# Nanobody mutations at a predicted interface with a DUF4468 protein

An arginine projecting from a helix, beside an isoleucine and a leucine, marks the site studied on the target, a DUF4468 domain-containing protein from Bacteroidaceae. Nothing was measured in the laboratory: all structures and outcomes were computed.

Target sequence: MKSLFFISIILLNLYVGNVDAQTLEPYTVDQNKDSLFHKTIGYLHKNQYFIDCVDTTSGFIKAKKYVKNENLLSVILGRRTELSIIIRPVREDESSLSIRIYQTTLEKNLYYHEEGICEDNSLYQAIIRGILDTE

Starting nanobody (VHH): QVQLVESGGGMVQPGGSLRLSCAASGFVLEFLRMSWVRRAPGKGPEWVSTITAVRNPKSYADSVKGRFTISRDNAKNTLYLQMNSLKPEDTALYYCARSRSNTGLAGVDHWGQGTQVTVSS

The predicted pose of the binder on its target:
């Protein structure tokens, strides 16, 4: 019995930051909710997103963007990126930002290929950085 | 789970230099206001420096201004404190922390375990 407890203590100490990859959802952001919401709308317009839905009460924003493929020899015509964003206040100068990025490829003969939820954390952080950098 | 881990402390002679690091997980430091705070032997906490989110305005306590530089590497999610021209009075346990204020200790709420800096001959 004592050796089992000793092994448990050692294993607990060795379990050191087996933290999931930096998928920090929701993201903690030092910005009040209203300011962050305004910056998000500005960022989406500036970056040519079409905003499908805005609900200020729930803090929900849905937007989409289609980017044409400039390679005319490719079977891929373009990509649609859809953003689902939820902004929640945590306190006066801090918000929680949740973001989902869903991607779909349009191919020749109008075939859609669902790429699904983007798992590239650097893309999520680049969007949030762009939002925070928007005046 | 938020973790802040300080490193880079040690013993150094007066006039020497050290660079402290604070590795973060569970936070994206670029989106937050972060501070260095120190606790000298027998004293309460003292604010040292603050860096703000994204555009990086920086502020310093008068006692370290011109000698210390706060910085952040967003790709490594790591906060730094470059300490030059060290004095015996800089001897302290140094912490990185999340703060709500551009100066002082107001709203400092997440702390690492600290890294010891000792300046003596």
């Amino acid at each position: 019995m004592k050796s089992l407890f000793f092994i448990s203590i050692i294993l607990l100490n060795l379990y050191v930051g087996n933290v999931d990859a930096q998928t920090l959802e929701p993201y903690t952001v030092d910005q009040n909710k209203d300011s962050l919401f305004h910056k998000t709308i500005g960022y989406l317009h500036k970056n040519q997103y079409f905003i499908d839905c805005v609900d200020t009460t729930s803090g929900f924003i849905k937007a989409k963007k289609y980017v044409k493929n400039e390679n005319l020899l490719s079977v891929i015509l373009g990509r649609r990126t859809e953003l689902s964003i939820i902004i929640r206040p945590v306190r006066e100068d801090e918000s929680s930002l949740s973001i989902r990025i869903y991607q779909t490829t349009l191919e020749k003969n109008l075939y859609y290929h669902e790429e699904g939820i983007c798992e590239d954390n650097s893309l999520y952080q680049a969007i949030i950085r762009g939002i925070l950098d928007t005046e | 789970q938020v973790q802040l881990v300080e490193s880079g402390g040690g013993m150094v002679q007066p006039g020497g230099s050290l660079r402290l690091s604070c590795a973060a997980s569970g936070f994206v430091l670029e989106f937050l206001r972060m501070s260095w705070v120190r606790r000298a032997p027998g004293k309460g906490p003292e604010w040292v420096s603050t860096i703000t989110a994204v555009r990086n305005p920086k502020s310093y306590a008068d006692s370290v201004k011109g000698r210390f530089t706060i910085s952040r590497d967003n790709a490594k999610n790591t906060l730094y404190l470059q300490m030059n021209s060290l004095k015996p009075e800089d001897t302290a346990l140094y912490y990185c922390a999340r703060s709500r204020s551009n100066t002082g200790l107001a709203g400092v709420d997440h702390w690492g375990q600290g890294t010891q800096v000792t300046v003596s001959s």

Numbering is sequential along each chain, and residues belong to the binder unless labelled as the target's.

In the starting model, F31 in CDR1 lay against target Y27, V29, Q125, I128 and L132, while E30 formed a salt bridge with the helix arginine, target R129. CDR2 met target L132 and D133, and CDR3 faced the charged target residues D30, R91 and E94. Each variant was made from, and compared with, the best design so far, called the reference.

## 1. E30D, R33K, S99H

For target binding, E30D with R33K and S99H was predicted to be highly detrimental. In the reference, E30 paired with target R129, the R33 backbone hydrogen-bonded to target D30, and S99 in CDR3 grazed that same aspartate. The variant had no reliable pose, so the loss could not be traced to one mutation.

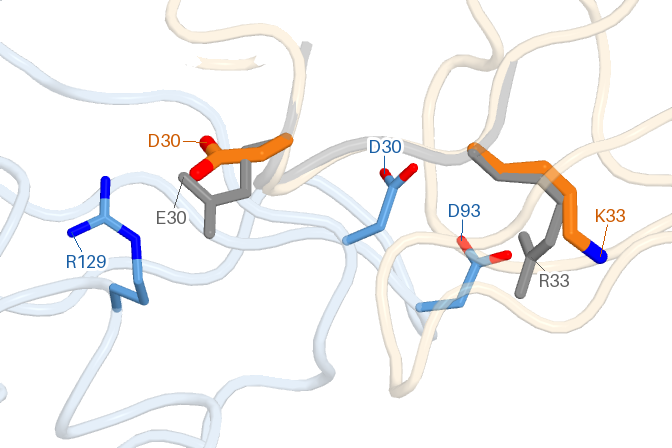
E30D and R33K overlaid on the reference pose, with old side chains gray, new ones orange, and target D30, D93 and R129 blue. Here and below, any dashes link polar atoms that lie close in one sampled model; the text goes by what most predictions agree on, which may be fewer bonds.

## 2. L32K, R100Y, D109E

The L32K, R100Y, D109E variant was predicted to engage the target less strongly than the reference did. It put a charge where L32 had rested on target T28, and altered two CDR3 partners of target R91: R100, which lay against it, and D109, which formed a salt bridge. The new contacts could not be modelled with confidence.

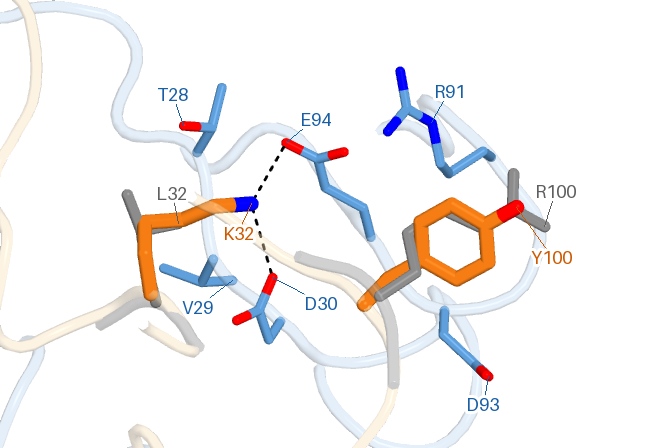
L32K and R100Y with target T28, V29, D30, R91, D93 and E94.

## 3. F27Y, L32W, R100E

Modelled together, F27Y, L32W and R100E appeared to impair binding severely. F27 had only brushed target T28, while L32 sat against it. A glutamate at position 100 might have complemented target R91, but no dependable pose emerged to show such a pairing.

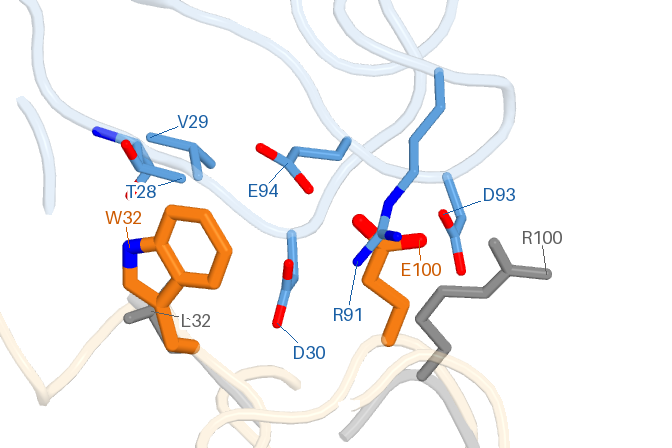
R100E and L32W overlaid on the reference pose, near target T28, D30, R91 and E94.

## 4. L32G

With L32G, binding was expected to fall sharply relative to the reference. Glycine removed the side chain that had covered target T28, and the binder could no longer be placed reliably. The leucine probably supplied useful packing, and glycine may also have loosened CDR1.

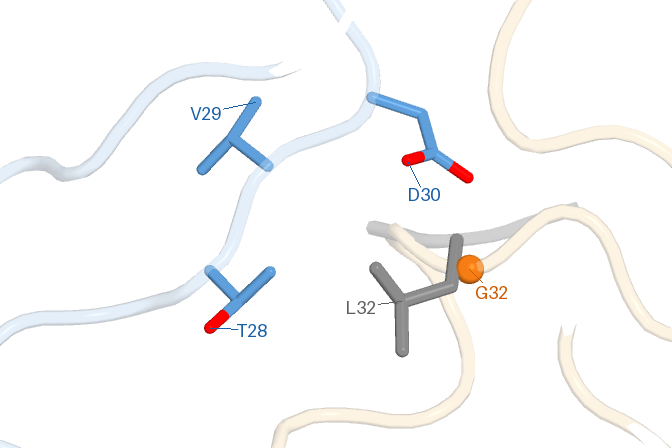
L32G overlaid on the reference pose, beside target T28, V29 and D30.

## 5. V54Y, R98Y, D109N

The computed verdict on V54Y, R98Y and D109N was a large loss. V54 had touched target L132, R98 had formed salt bridges with target D30 and E94, and D109 had paired with target R91. Neutralizing CDR3 charges or crowding CDR2 could have been responsible, but the pose was too uncertain to tell.

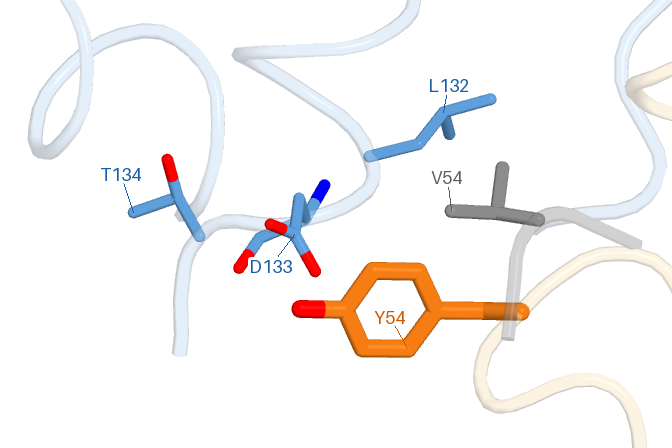
V54Y overlaid on the reference pose, beside target L132, D133 and T134.

## 6. E30Q

As far as predicted binding went, E30Q was beneficial. The glutamate's salt bridge with target R129 gave way to hydrogen bonds with target Q125 and R129, including one from the Q30 backbone to the arginine, and packing on that arginine persisted. The A53 backbone also gained a hydrogen bond to target R129. These bonds apparently outweighed two other changes: R55 lost its salt bridge with target D133, and framework R72 came near the like charge of target R129. This variant became the reference.

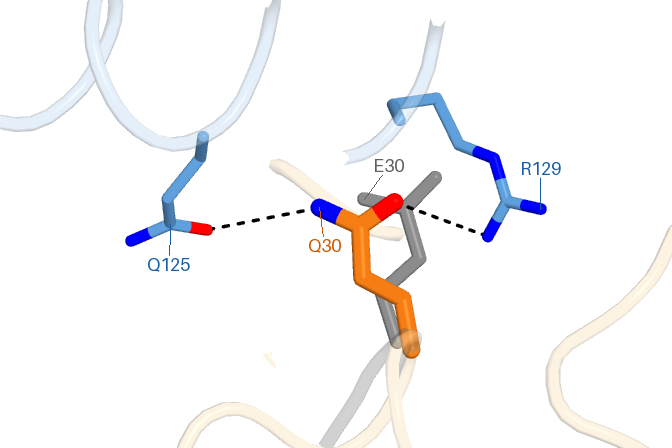
E30Q with target Q125 and R129.

## 7. F27Q, F31S, R100H

In the model, the F27Q, F31S, R100H variant engaged the target far less strongly than the reference did. S31 still touched target V29 and L132 but lacked the ring's contacts with target Y27, Q125 and I128, and the pose shifted. H100 left target R91 and replaced a salt bridge to target E94 with a hydrogen bond. New hydrogen bonds from Q27 and S31 to the target backbone evidently did not compensate.

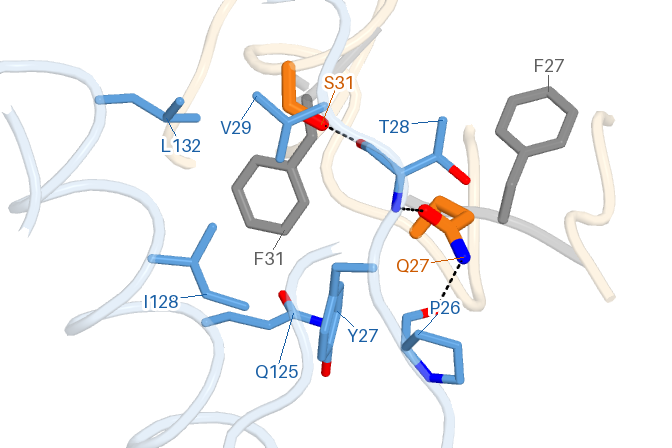
F31S and F27Q with target P26, Y27, T28, V29, Q125, I128 and L132.

## 8. N56S, P57E, D109E

When N56S, P57E and D109E were modelled, they appeared to enhance binding greatly. D109 had no stable target contact in the current reference, whereas E109 formed a salt bridge with target R91, plausibly through its longer reach. In CDR2, S56 lightly touched target R129 and D133, and position 57 remained out of contact. Nearby, V54 gained packing on target Q31, and R55 made a main-chain hydrogen bond with target L132. No mutation could be credited alone, and all three were carried into the new reference.

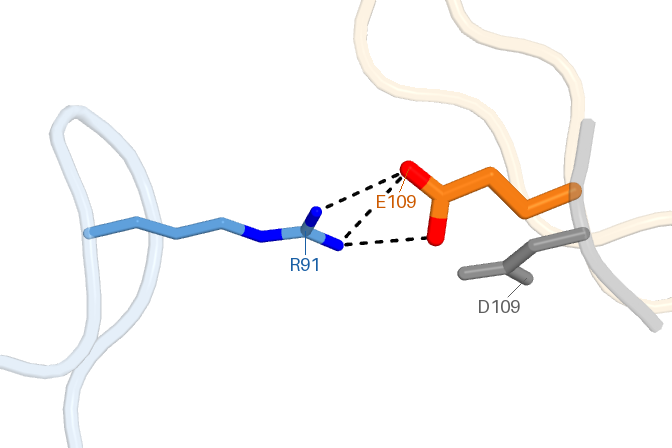
D109E with target R91.

## 9. L32K, R33N, A53T

After L32K, R33N and A53T, binding was expected to decrease steeply. L32 had contacted target T28 and D30, while the backbones of R33 and A53 bonded to target D30 and R129, respectively. As with the earlier variant containing L32K, no trustworthy pose was obtained, though neither isolated the lysine.

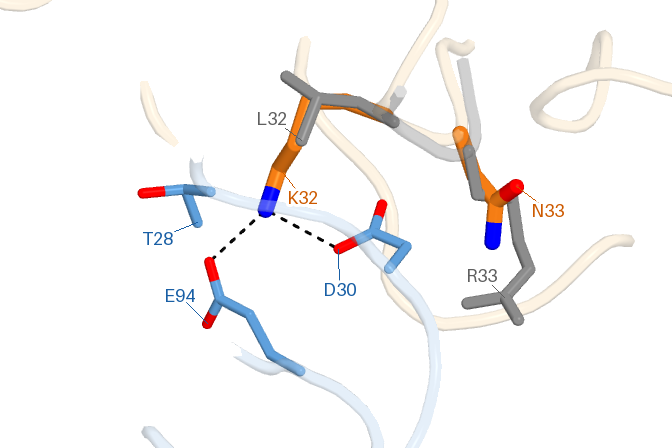
L32K and R33N with target T28, D30 and E94.

## 10. S56R

For S56R, the prediction was a loss. Where serine had made only glancing contact, arginine formed a salt bridge with target D133 but also lay against the positively charged target R129. V54 gained a backbone hydrogen bond to target R129, while R55 lost its bond with target L132. Repulsion and a rearranged CDR2 may have cost more than the new bonds returned.

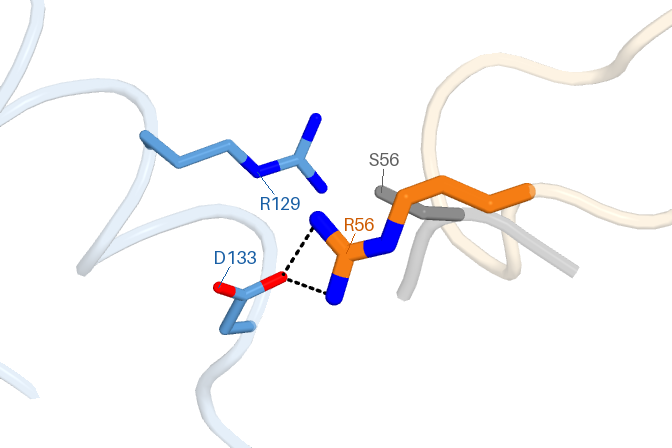
S56R with target R129 and D133.

## 11. L32W

In terms of modelled binding, L32W was strongly detrimental. Leucine had fitted against target T28 and D30, but tryptophan yielded no credible pose. Together with L32G, this suggested a position that needed a side chain of intermediate size.

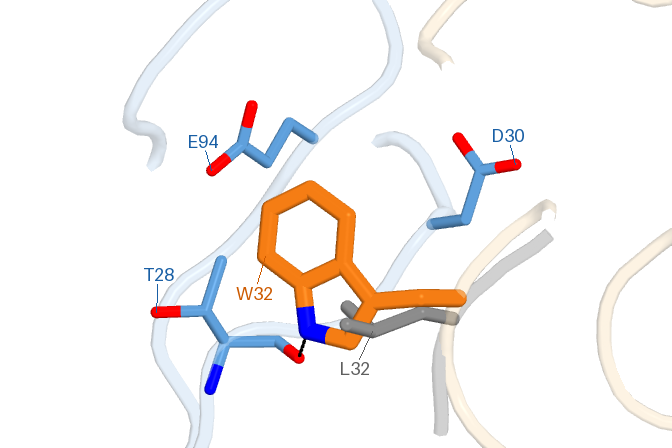
L32W with target T28, D30 and E94.

## 12. S99Y

The S99Y variant was computed to bind less strongly than the reference. Both side chains merely skimmed target D30, and the only contact lost was a like-charge approach of R98 to target R91. The contacts did not explain the decline.

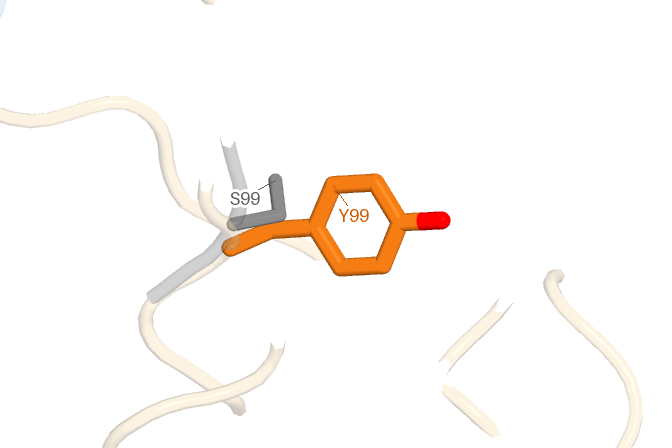
S99Y, with no target residue close enough to be drawn.

## 13. V54Q, R55V, E109Q

Modelling V54Q, R55V and E109Q indicated severely impaired binding. V54 had rested on target Q31 and K39, R55 had lain along target D133 and E135, and E109 had paired with target R91. Removing charges that complemented the target was a plausible cause, although no reliable pose supported it.

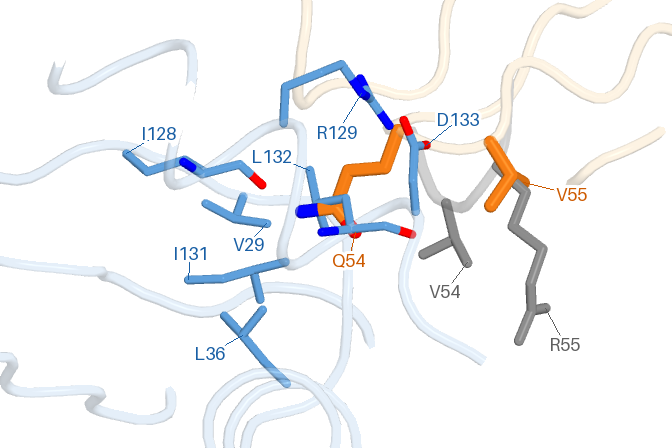
V54Q and R55V overlaid on the reference pose, near target L36, R129, L132 and D133.

## 14. A53Q, R55D, S56N

With A53Q, R55D and S56N, binding was expected to drop far below that of the reference. The binder shifted, and position 53 exchanged its backbone bond to target R129 for a hydrogen bond to target D120. Neither D55 nor N56 held a steady contact. The acidic target D133 and E135 may have repelled the new aspartate.

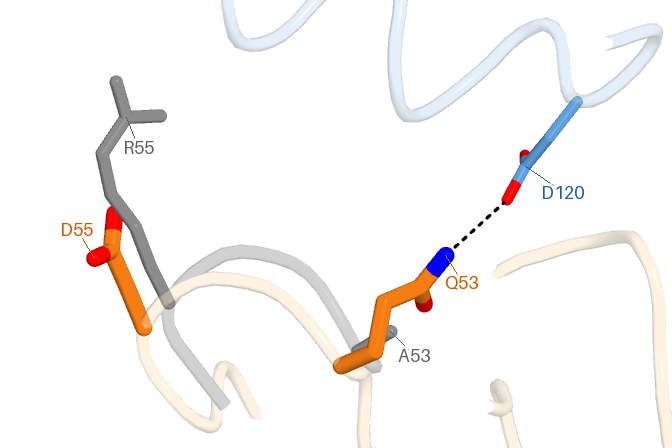
R55D and A53Q with target D120, the old binder overlaid on the new pose.

## 15. V28H, R33K, N102S

The predicted verdict on V28H, R33K and N102S was a large loss. H28 kept valine's contact with target Y27 but not with target Q125. K33 preserved the backbone bond to target D30, and position 102 in CDR3 stayed out of contact. Q30 also lost its packing on target R129, and R55 its bond with target L132, suggesting a disturbance beyond the mutated sites.

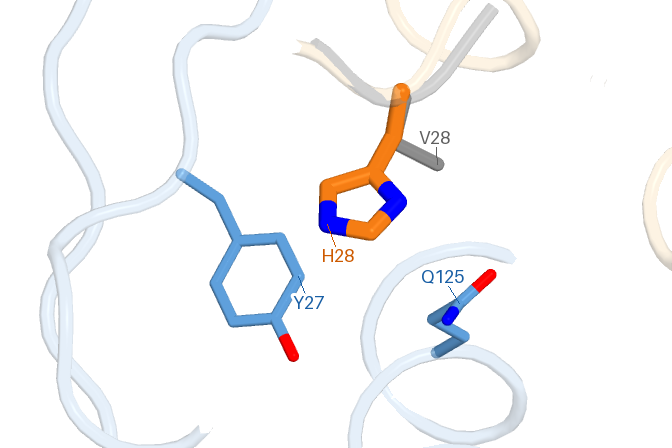
V28H with target Y27 and Q125.

## 16. F31A

For predicted binding, F31A was highly detrimental. Alanine retained contact with target V29 and the main-chain bond with target D30, but lost target Y27, Q125, I128 and L132. As in the variant containing F31S, the pose shifted and Q30 moved toward target L132 and D133. The ring therefore seemed to anchor CDR1 on this largely hydrophobic patch.

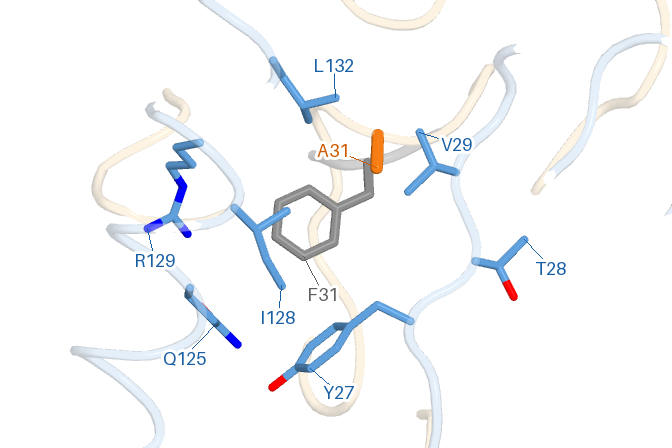
F31A with target Y27, V29, Q125, I128 and L132.

## 17. Q30T, F31D, R100W

The Q30T, F31D, R100W variant was predicted to engage the target much more weakly than the reference did. It shortened the residue bonded to target Q125, put a charge in place of the anchoring ring, and added bulk beside target R91. Burying an aspartate was probably costly, but the pose remained unresolved.

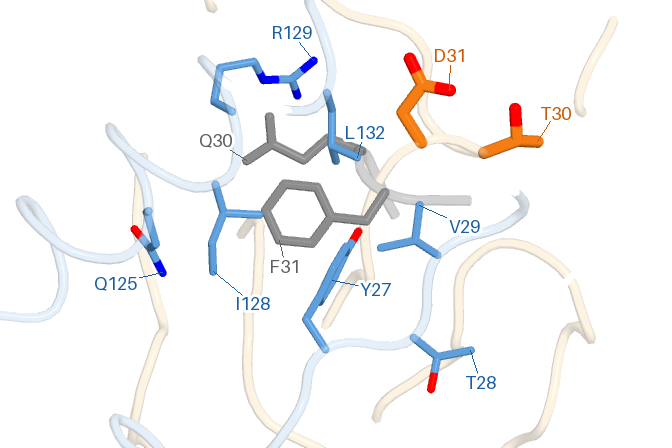
F31D and Q30T with target Y27, V29, Q125, I128, R129 and L132.

## 18. Q30Y, L32I, S99G

Modelled in combination, Q30Y, L32I and S99G appeared to weaken binding greatly. Tyrosine may have suited target Q125 and R129 less well than glutamine, and isoleucine's branching may have altered the fit against target T28 and D30. S99 had made little contact. Without a dependable pose, these remained conjectures.

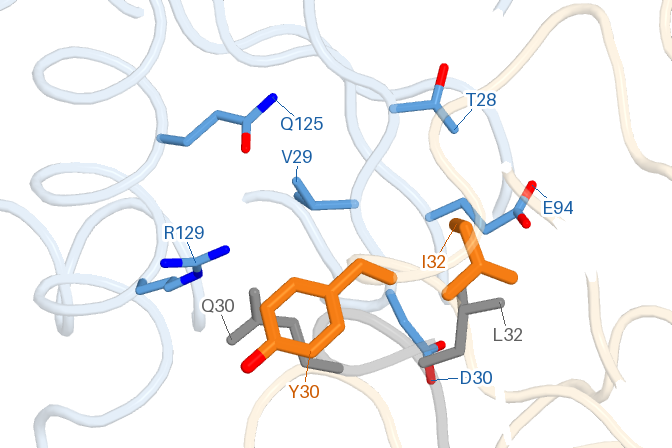
L32I and Q30Y with target T28, D30, Q125 and R129.

## Final design and target preferences

Variant 8 was the best overall, carrying E30Q, N56S, P57E and D109E. Its interface was modelled with confidence, and its predicted binding was far better than that of the starting design.

Final sequence: QVQLVESGGGMVQPGGSLRLSCAASGFVLQFLRMSWVRRAPGKGPEWVSTITAVRSEKSYADSVKGRFTISRDNAKNTLYLQMNSLKPEDTALYYCARSRSNTGLAGVEHWGQGTQVTVSS

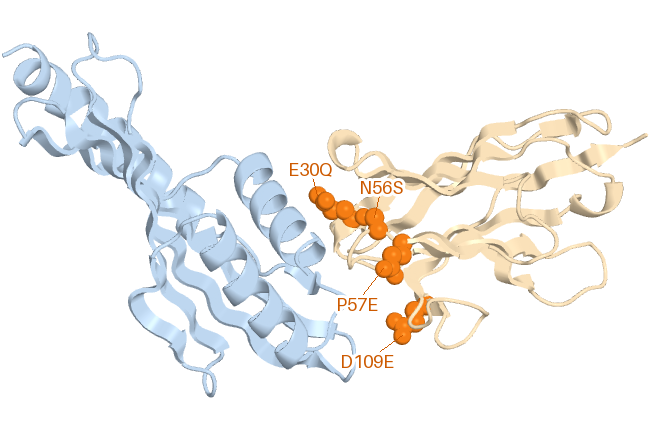
The final complex, with the target pale blue, the binder pale orange and side chains that differ from the start as orange spheres.

The predictions favored an interface built around CDR1. Position 31 called for a large hydrophobic side chain, here phenylalanine, spanning target Y27, V29, I128 and L132. Leucine at 32 suited target T28 and D30, and a neutral glutamine at 30 suited target Q125 and R129 better than glutamate. On the weaker evidence of combined mutations, they also favored valines at 28 and 54, R55 beside target D133 and E135, R98 facing target D30 and E94, and E109 reaching target R91.

They disfavored shrinking position 31, glycine or tryptophan at 32, and replacing the small serines at 56 and 99 with arginine and tyrosine, respectively. Around target R129, they preferred neutral polar side chains and backbone hydrogen bonds to the salt bridges that positions 30 and 56 could offer.